The target was P53 and DNA damage-regulated protein 1.

Target sequence: MTLNVEQQKLISHLEQIEEVGELVLAKQEQCVQCDKSRQHTREALRALFKLQNTSKHWIMLSNQFFCVPHDNLKQALEDDLKVYNNEIEKNRKEIKEDIKLLNELEGTTCLKGFDLISLSKADTDVF

Starting minibinder: SESLSPEDMAAIPPEEAAELFAEAIAVAQKYEAEGDEEKGRKKVAELTEKFLKENGIDLTVEVFFIKKGMVLFIKKN

Predicted complex (target, then binder):
């Protein structure tokens, strides 16, 4: 490829924007999957709430059956909810940081220069 | 009505239980990849109920996929 220096810089910059965008999408998907696990855990807890505390329940884990007392299972699932909540919050913060980086990268493209619409000035907090 | 109990599961040969687990995991993975978890849960429930019936335990179960590699079985009324 015999692009001049300016064209090579533009392509490299656009590749960086794409890479950061791919990170955002991956983290968004991770949030979706974590939230799905959280929802499944809530559904199981609702079902357990309707049952006698003296019950024992069967789980399949690592190709084995385990018989777990009701209160132990309930506590384990409640602990899992705390982990999911923390993981989702962490991922949301990382996505916000990555989007900020993406906006900064997009703000330095020559394509933004062609968009001479001063939306930032219109959105600037000027009373 | 009957429930899943430790005594019921203790009567099941370990080799047959391992075969059920392998099949249930494969089914869960297949339908998860196809995006149809509800069909996966129903199929795993059917496999489990058939297996229990072959071992003299006539139960209907509800299946919950909790997290990767963990499945909960609750007796249905």
């Amino acid at each position: 490829m015999t692009l001049n220096v300016e064209q090579q810089k533009l392509i490299s910059h656009l590749e960086q924007i794409e890479e950061v965008g791919e990170l955002v999408l991956a983290k968004q998907e991770q949030c979706v999957q974590c939230d799905k696990s959280r929802q499944h855990t809530r559904e199981a807890l609702r079902a357990l709430f309707k049952l006698q505390n003296t019950s024992k329940h069967w789980i399949m884990l690592s190709n084995q059956f385990f018989c777990v007392p009701h209160d132990n299972l309930k506590q384990a699932l409640e602990d899992d909810l705390k982990v999911y909540n923390n993981e989702i919050e962490k991922n949301r913060k990382e996505i916000k940081e990555d989007i900020k980086l993406l906006n900064e990268l997009e703000g330095t493209t020559c394509l933004k220069g062609f968009d001479l619409i001063s939306l930032s000035k219109a959105d600037t907090d000027v009373f | 009505s009957e429930s899943l109990s430790p005594e019921d599961m203790a009567a099941i040969p370990p080799e047959e239980a391992a075969e059920l687990f392998a099949e249930a995991i494969a089914v869960a993975q297949k339908y998860e990849a196809e995006g149809d978890e509800e069909k996966g849960r129903k199929k795993v429930a059917e496999l489990t109920e058939k297996f229990l019936k072959e071992n003299g335990i006539d139960l209907t179960v509800e299946v919950f996929f909790i997290k990767k590699g963990m499945v909960l079985f609750i007796k249905k009324n």

Nothing was measured here: all structures and effects on binding came from a predictive model.

The first variant combined F65→L and L72→E on the binder's two strands. Binder F65 had made a backbone hydrogen bond to target H40, and L72 had rested against target I59 and L73. Predicted affinity decreased sharply, and the start remained the working design. The model could not place the variant reliably. A charge facing two hydrophobic side chains was the likeliest cause, though neither edit was tried alone.

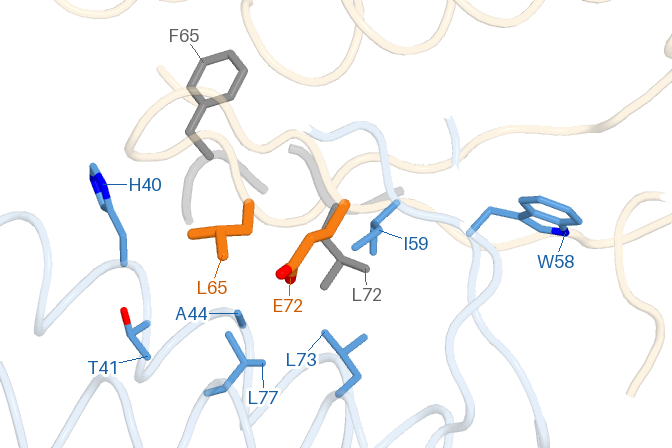
L72→E and F65→L near target H40, I59 and L73, with old side chains in gray, new ones in orange and target residues in blue. Each close-up shows one of several predicted models, with close polar atoms joined by dashes; a bond that most other predictions lack is treated as absent in the text.

I66→Q changed a first-strand residue that had only grazed the target, at H40, T41, A44 and L77 among others. The edit was predicted to impair binding and was dropped. No dependable pose emerged. Light as its contacts were, isoleucine may have suited this partly nonpolar surface better than an amide needing hydrogen-bond partners.

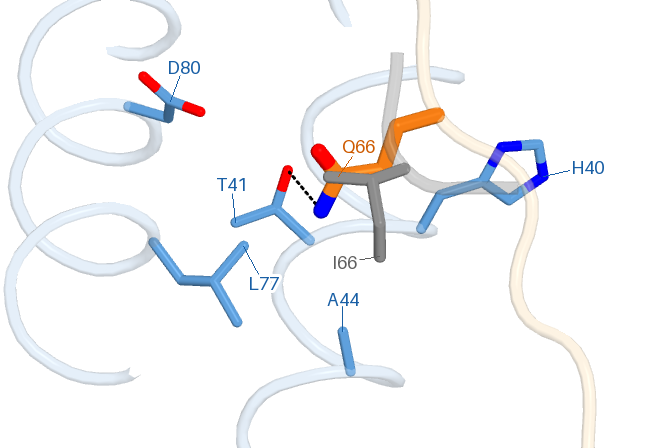
I66→Q beside target H40, T41, A44 and L77.

M9→V and K67→W came together. M9, in the first helix, had lain against target W58 and F65, while K67, on the first strand, had formed a salt bridge with target D80. This variant was expected to be a weaker binder and was set aside. Its placement was uncertain; losing the charge pair, shortening the side chain at 9, or both could have been responsible.

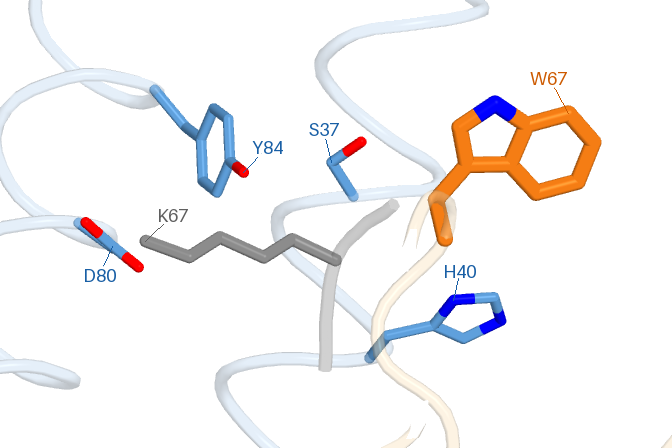
K67→W with target S37, H40, D80 and Y84.

P6→M replaced a first-helix proline that had touched target K56. Predicted affinity hardly moved, so proline stayed. The methionine met target C67 instead, apparently trading one peripheral contact for another of similar worth.

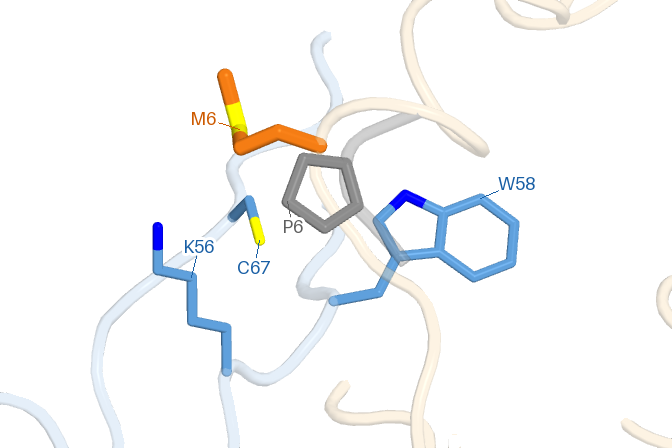
P6→M near target K56, W58 and C67.

V71→M altered a second-strand residue that had paired backbone to backbone with target M60 and also packed against it. The edit was predicted to improve binding, and this variant became the working design. M71 kept the backbone hydrogen bond but no longer showed the packing, so the contacts did not explain the gain.

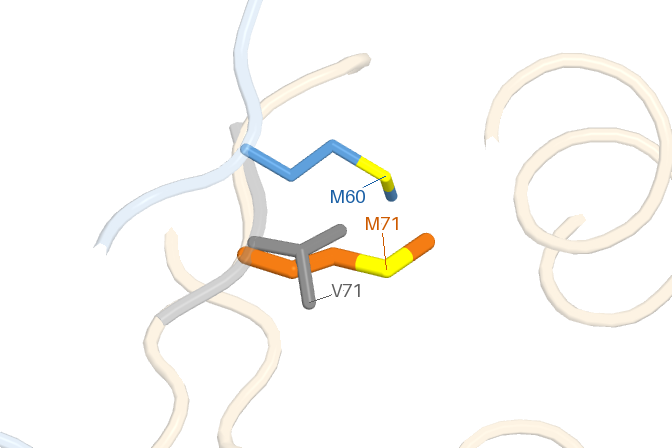
V71→M next to target M60.

E2→Y changed a loop residue with no lasting target contact, and F21→W a second-helix residue that had leaned on target M60 and N63. Binding was predicted to be much the same, and neither edit was kept. Y2 found no steady partner, while W21 touched the same two residues, suggesting room for a larger ring. Binder G69 gained a backbone hydrogen bond with target S62, without evident benefit.

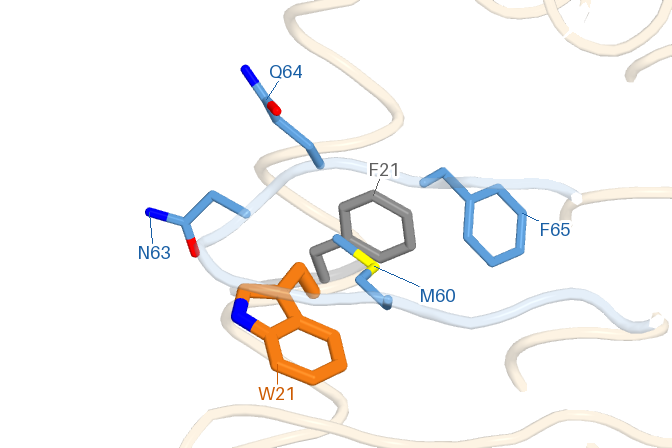
F21→W among target M60, N63, Q64 and F65.

K67→G and M71→H changed the lysine paired with target D80 and the methionine whose backbone bonded to target M60. Predicted affinity decreased, leaving the working design as it was. H71 kept the backbone bond and packed against M60, and binder F65 gained contact with target H40, but G67 merely brushed target Y84. The missing salt bridge, or glycine's flexibility within a strand, plausibly outweighed the added packing.

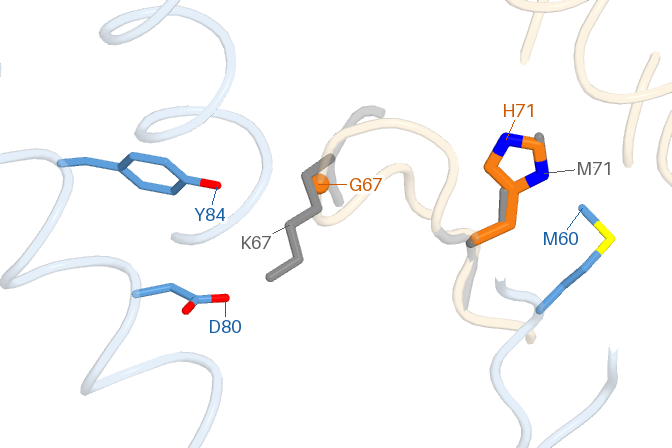
K67→G and M71→H with target M60, D80 and Y84.

F64→V and F73→L replaced an aromatic residue on each strand. F64 had covered target E43, A44 and A47; F73 had bonded to the backbone of target W58 and touched target M60 and F65. The variant was expected to bind about equally well and was not adopted. In a shifted pose, V64 touched target E43 and A44, and L73 met target L51. Binder P14 and A17 reached target N63, perhaps offsetting contacts lost by binder F21 and M70.

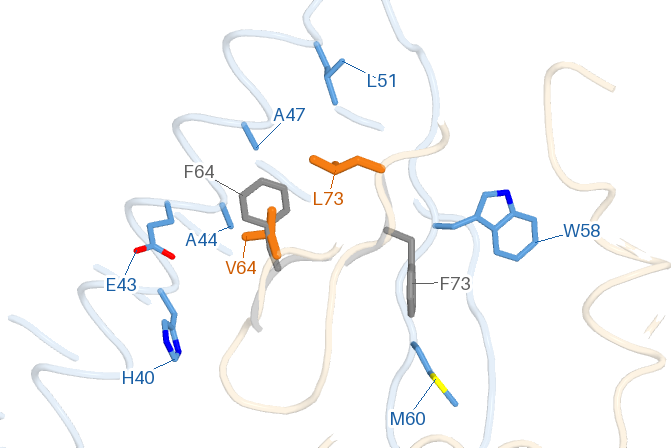
F64→V and F73→L near target E43, A44, A47, L51, W58 and M60.

L4→Q was paired with M71→D. L4, in the N-terminal loop, had held target W58 through packing and a backbone hydrogen bond, and M71 had paired with target M60. The edits were predicted to impair binding severely and were discarded. No trustworthy complex was obtained. Aspartate is poorly suited to strands and may have upset the pairing, while glutamine would offer the tryptophan less nonpolar surface.

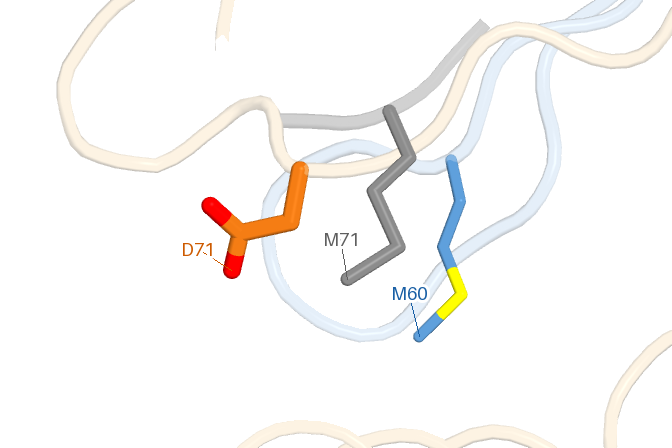
M71→D beside target M60.

S3→T added a methyl group to a loop serine that had hydrogen-bonded to the backbone of target K56. Predicted affinity was essentially unchanged, and serine was retained. T3 had no persistent contact, while binder P6 picked up target C67. The serine's bond probably contributed little.

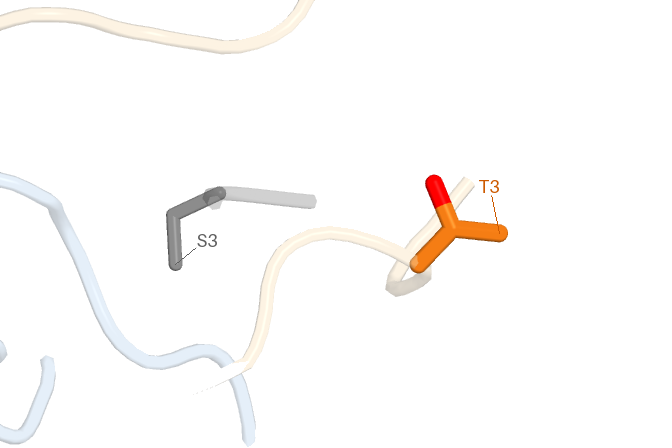
S3→T, with the old binder overlaid on the new pose and no target residue near enough to draw.

S1→M and S3→E changed the same loop, where S1 had skimmed target L51 and S3 had bonded to target K56. No real change in binding was predicted, and the pair was not carried forward. Neither new residue engaged the target steadily, consistent with a mobile, tolerant terminus.

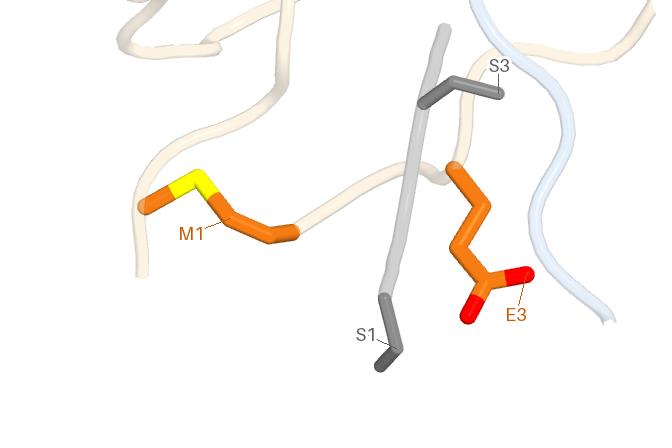
S1→M and S3→E, with the old binder overlaid on the new pose and no target residue in range.

F64→D and M71→I altered the ring lying over target E43, A44 and A47 and the strand partner of target M60. A far weaker binder was expected, and the working design stood. The model settled on no clear pose. Aspartate could have been repelled by target E43, although a cost from the isoleucine could not be excluded.

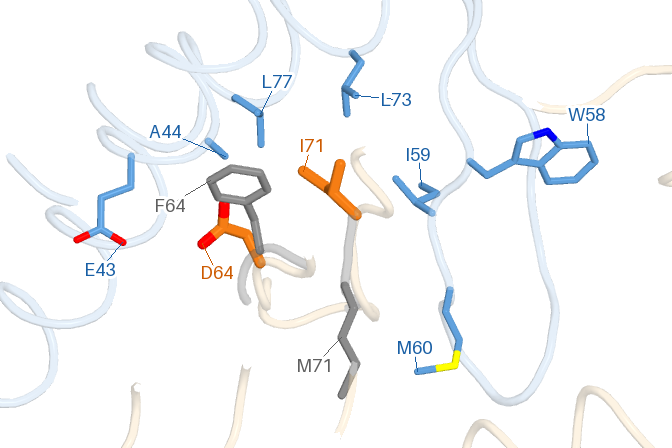
F64→D and M71→I, overlaid on the earlier pose, near target E43, A44 and M60.

S1→L made the binder's first residue, which had been in faint contact with target L51, hydrophobic. Predicted affinity stayed about level, and the edit was left out. L1 lay against target F66 and V68, but packing by a flexible chain end may have been too loose to matter.

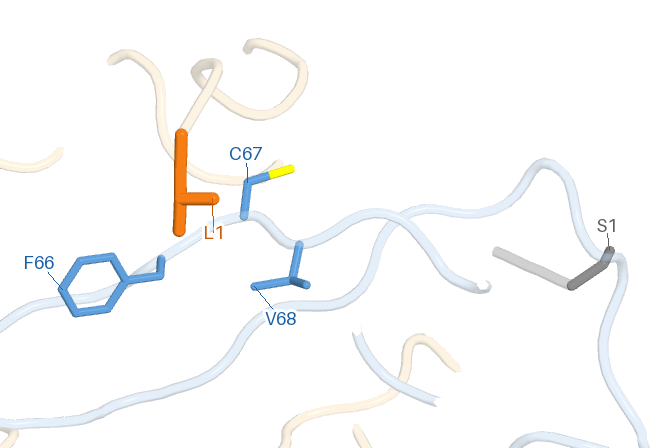
S1→L near target F66, C67 and V68, with the old binder overlaid on the new pose.

F21→Y and F64→N made two contact residues more polar. F21 had touched target M60 and N63, and F64 target E43, A44 and A47. Predicted affinity increased, and both edits entered the working design. The binder shifted, setting Y21 against target M60, L61 and S62 and N64 against target A44. Binder P14 and A17 gained target N63. However, binder K67 lost its salt bridge, M70 left target I59 and L61, and E37 approached the like-charged target E43. A better fit of the second helix against the target's 62–63 loop may have outweighed these costs, but neither edit could be credited alone.

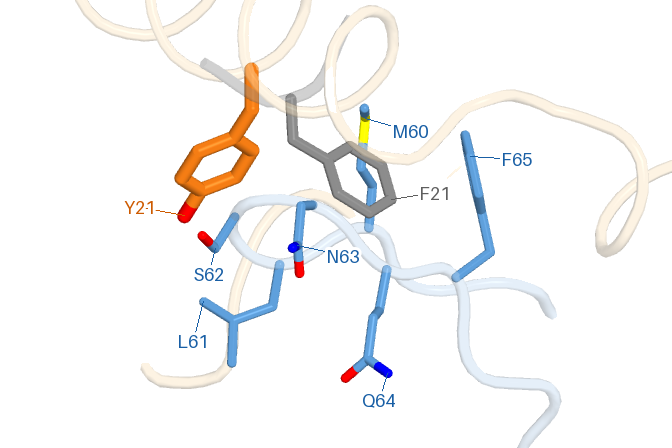
F21→Y along target M60 through F65.

R41→F and K67→I exchanged two positive residues for hydrophobic ones. R41, in the third helix, had formed a salt bridge with target E43, and K67 had still touched target D80. The pair was predicted to impair binding greatly and was rejected. With no reliable pose to inspect, the simplest inference was that these acidic target residues preferred positive neighbours to nonpolar ones.

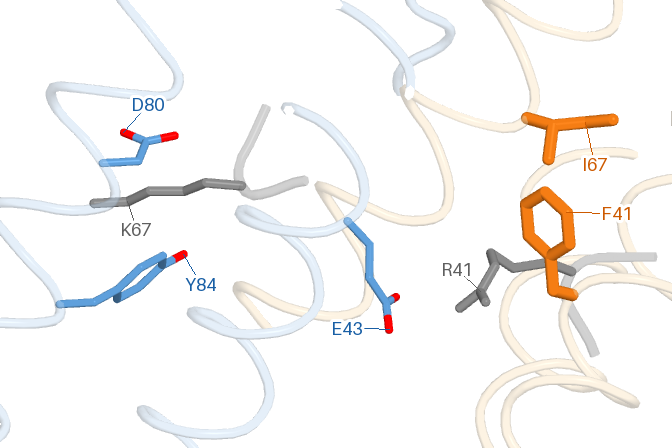
R41→F and K67→I, overlaid on the earlier pose, with target E43, D80 and Y84.

Y21→P replaced the tyrosine lying along target M60, L61 and S62. Predicted affinity decreased steeply, so tyrosine remained. The variant could not be positioned with confidence. Proline removed the ring and, lacking a backbone NH, probably distorted the second helix too.

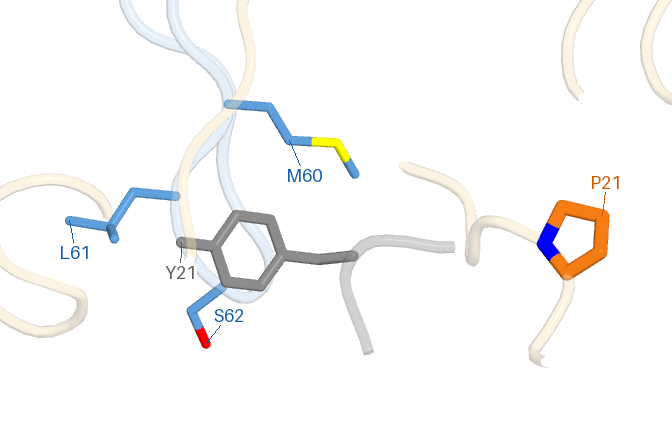
Y21→P, overlaid on the earlier pose, beside target M60, L61 and S62.

L20→F and F51→L swapped side chains between the binder's second and third helices. L20 had contacted target M60, and F51 had just reached target F65. This variant was expected to be a weaker binder and was not kept. Binder F20 still met target M60 and binder L51 packed against target F65, but P14 and A17 lost target N63, and K67 lost target D80. Rearranging bulk between the helices may have disturbed the fit farther away.

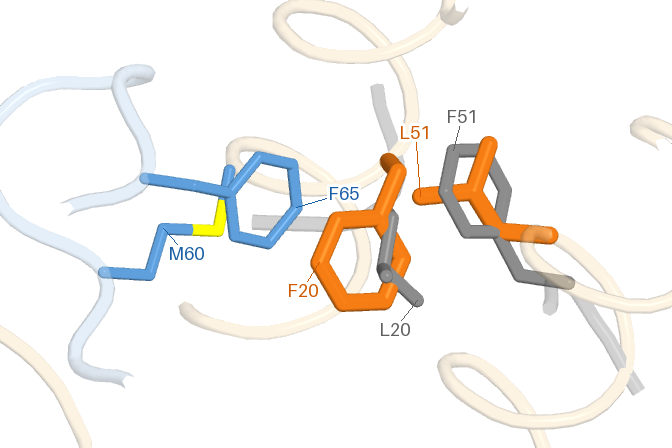
L20→F and F51→L with target M60 and F65.

M9→Y was combined with the reversion Y21→F. M9 had spanned target W58 and F65, and Y21 target M60, L61 and S62. A large decrease in affinity was predicted, and both edits were dropped. The pose moved: Y9 kept only target F65, F21 lacked the contact with target L61, and binder P14 and A17 came away from target N63. Gains along the strands, including a restored salt bridge from K67 to target D80, did not compensate. The helices seemed less well seated, through either edit or both.

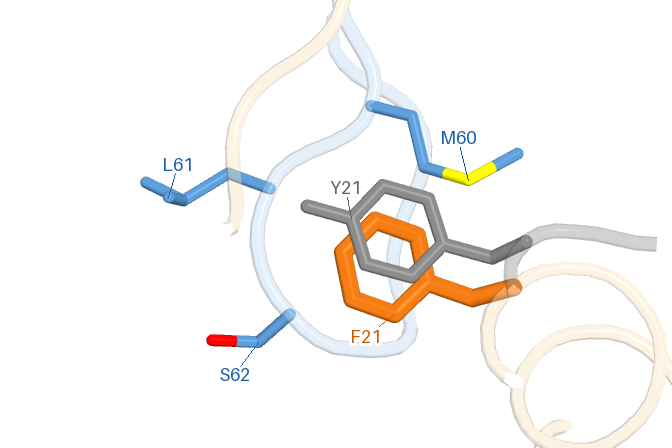
Y21→F near target M60, L61 and S62.

A17→V enlarged a second-helix residue that had touched target N63 and F65, and K75→F replaced a second-strand lysine without a steady partner. Together they were predicted to improve binding, and the variant became the working design. In a shifted pose, V17 met target Q64 and F65, and F75 lay against target W58. Binder L20 gained target F65, and Y21 reached target N63 and hydrogen-bonded to the backbone of target S62. Contacts from binder I12 and P14 were lost, as was the R41 salt bridge. Fuller cover of the target's two aromatic residues was a plausible reason, though the edits were not separated.

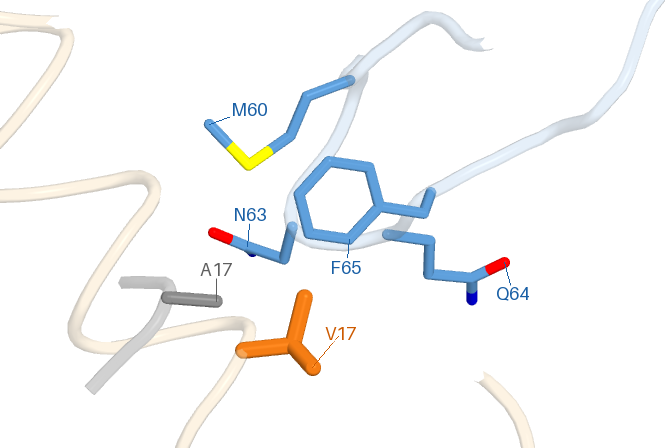
A17→V among target M60, N63, Q64 and F65.

The best design overall carried A17→V, F21→Y, F64→N, V71→M and K75→F, and was expected to be a far stronger binder than the start.

Final sequence: SESLSPEDMAAIPPEEVAELYAEAIAVAQKYEAEGDEEKGRKKVAELTEKFLKENGIDLTVEVNFIKKGMMLFIFKN

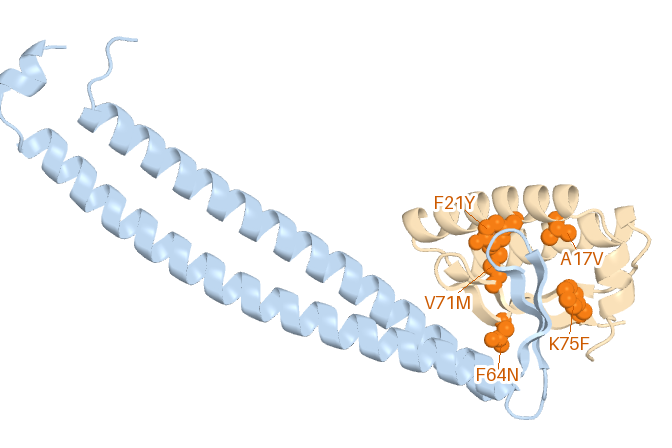
The whole final complex, with the target in pale blue, the binder in pale orange and side chains that differ from the start as orange spheres.

The predictions favored a binder that paired a strand with the target's, through backbone bonds from positions 71 and 73 to target M60 and W58, with methionine preferred to valine at 71. Hydrophobic side chains surrounded this pairing: binder M70 and L72 on target I59, L4, M9 and F75 on target W58, and V17, L20 and F73 on target F65. Position 21 suited an aromatic ring, with tyrosine in the best designs. Facing the target's helices, the predictions favored isoleucine over glutamine at 66 and lysine at 67 near target D80, while position 64 accepted smaller neutral residues.

Edits at binder positions 1–3 and 6 made little predicted difference. Proline at 21 was the clearest single thing to avoid. On the less certain evidence of paired edits, the predictions also disfavored acidic residues at 64, 71 or 72, and replacing M9 or K67.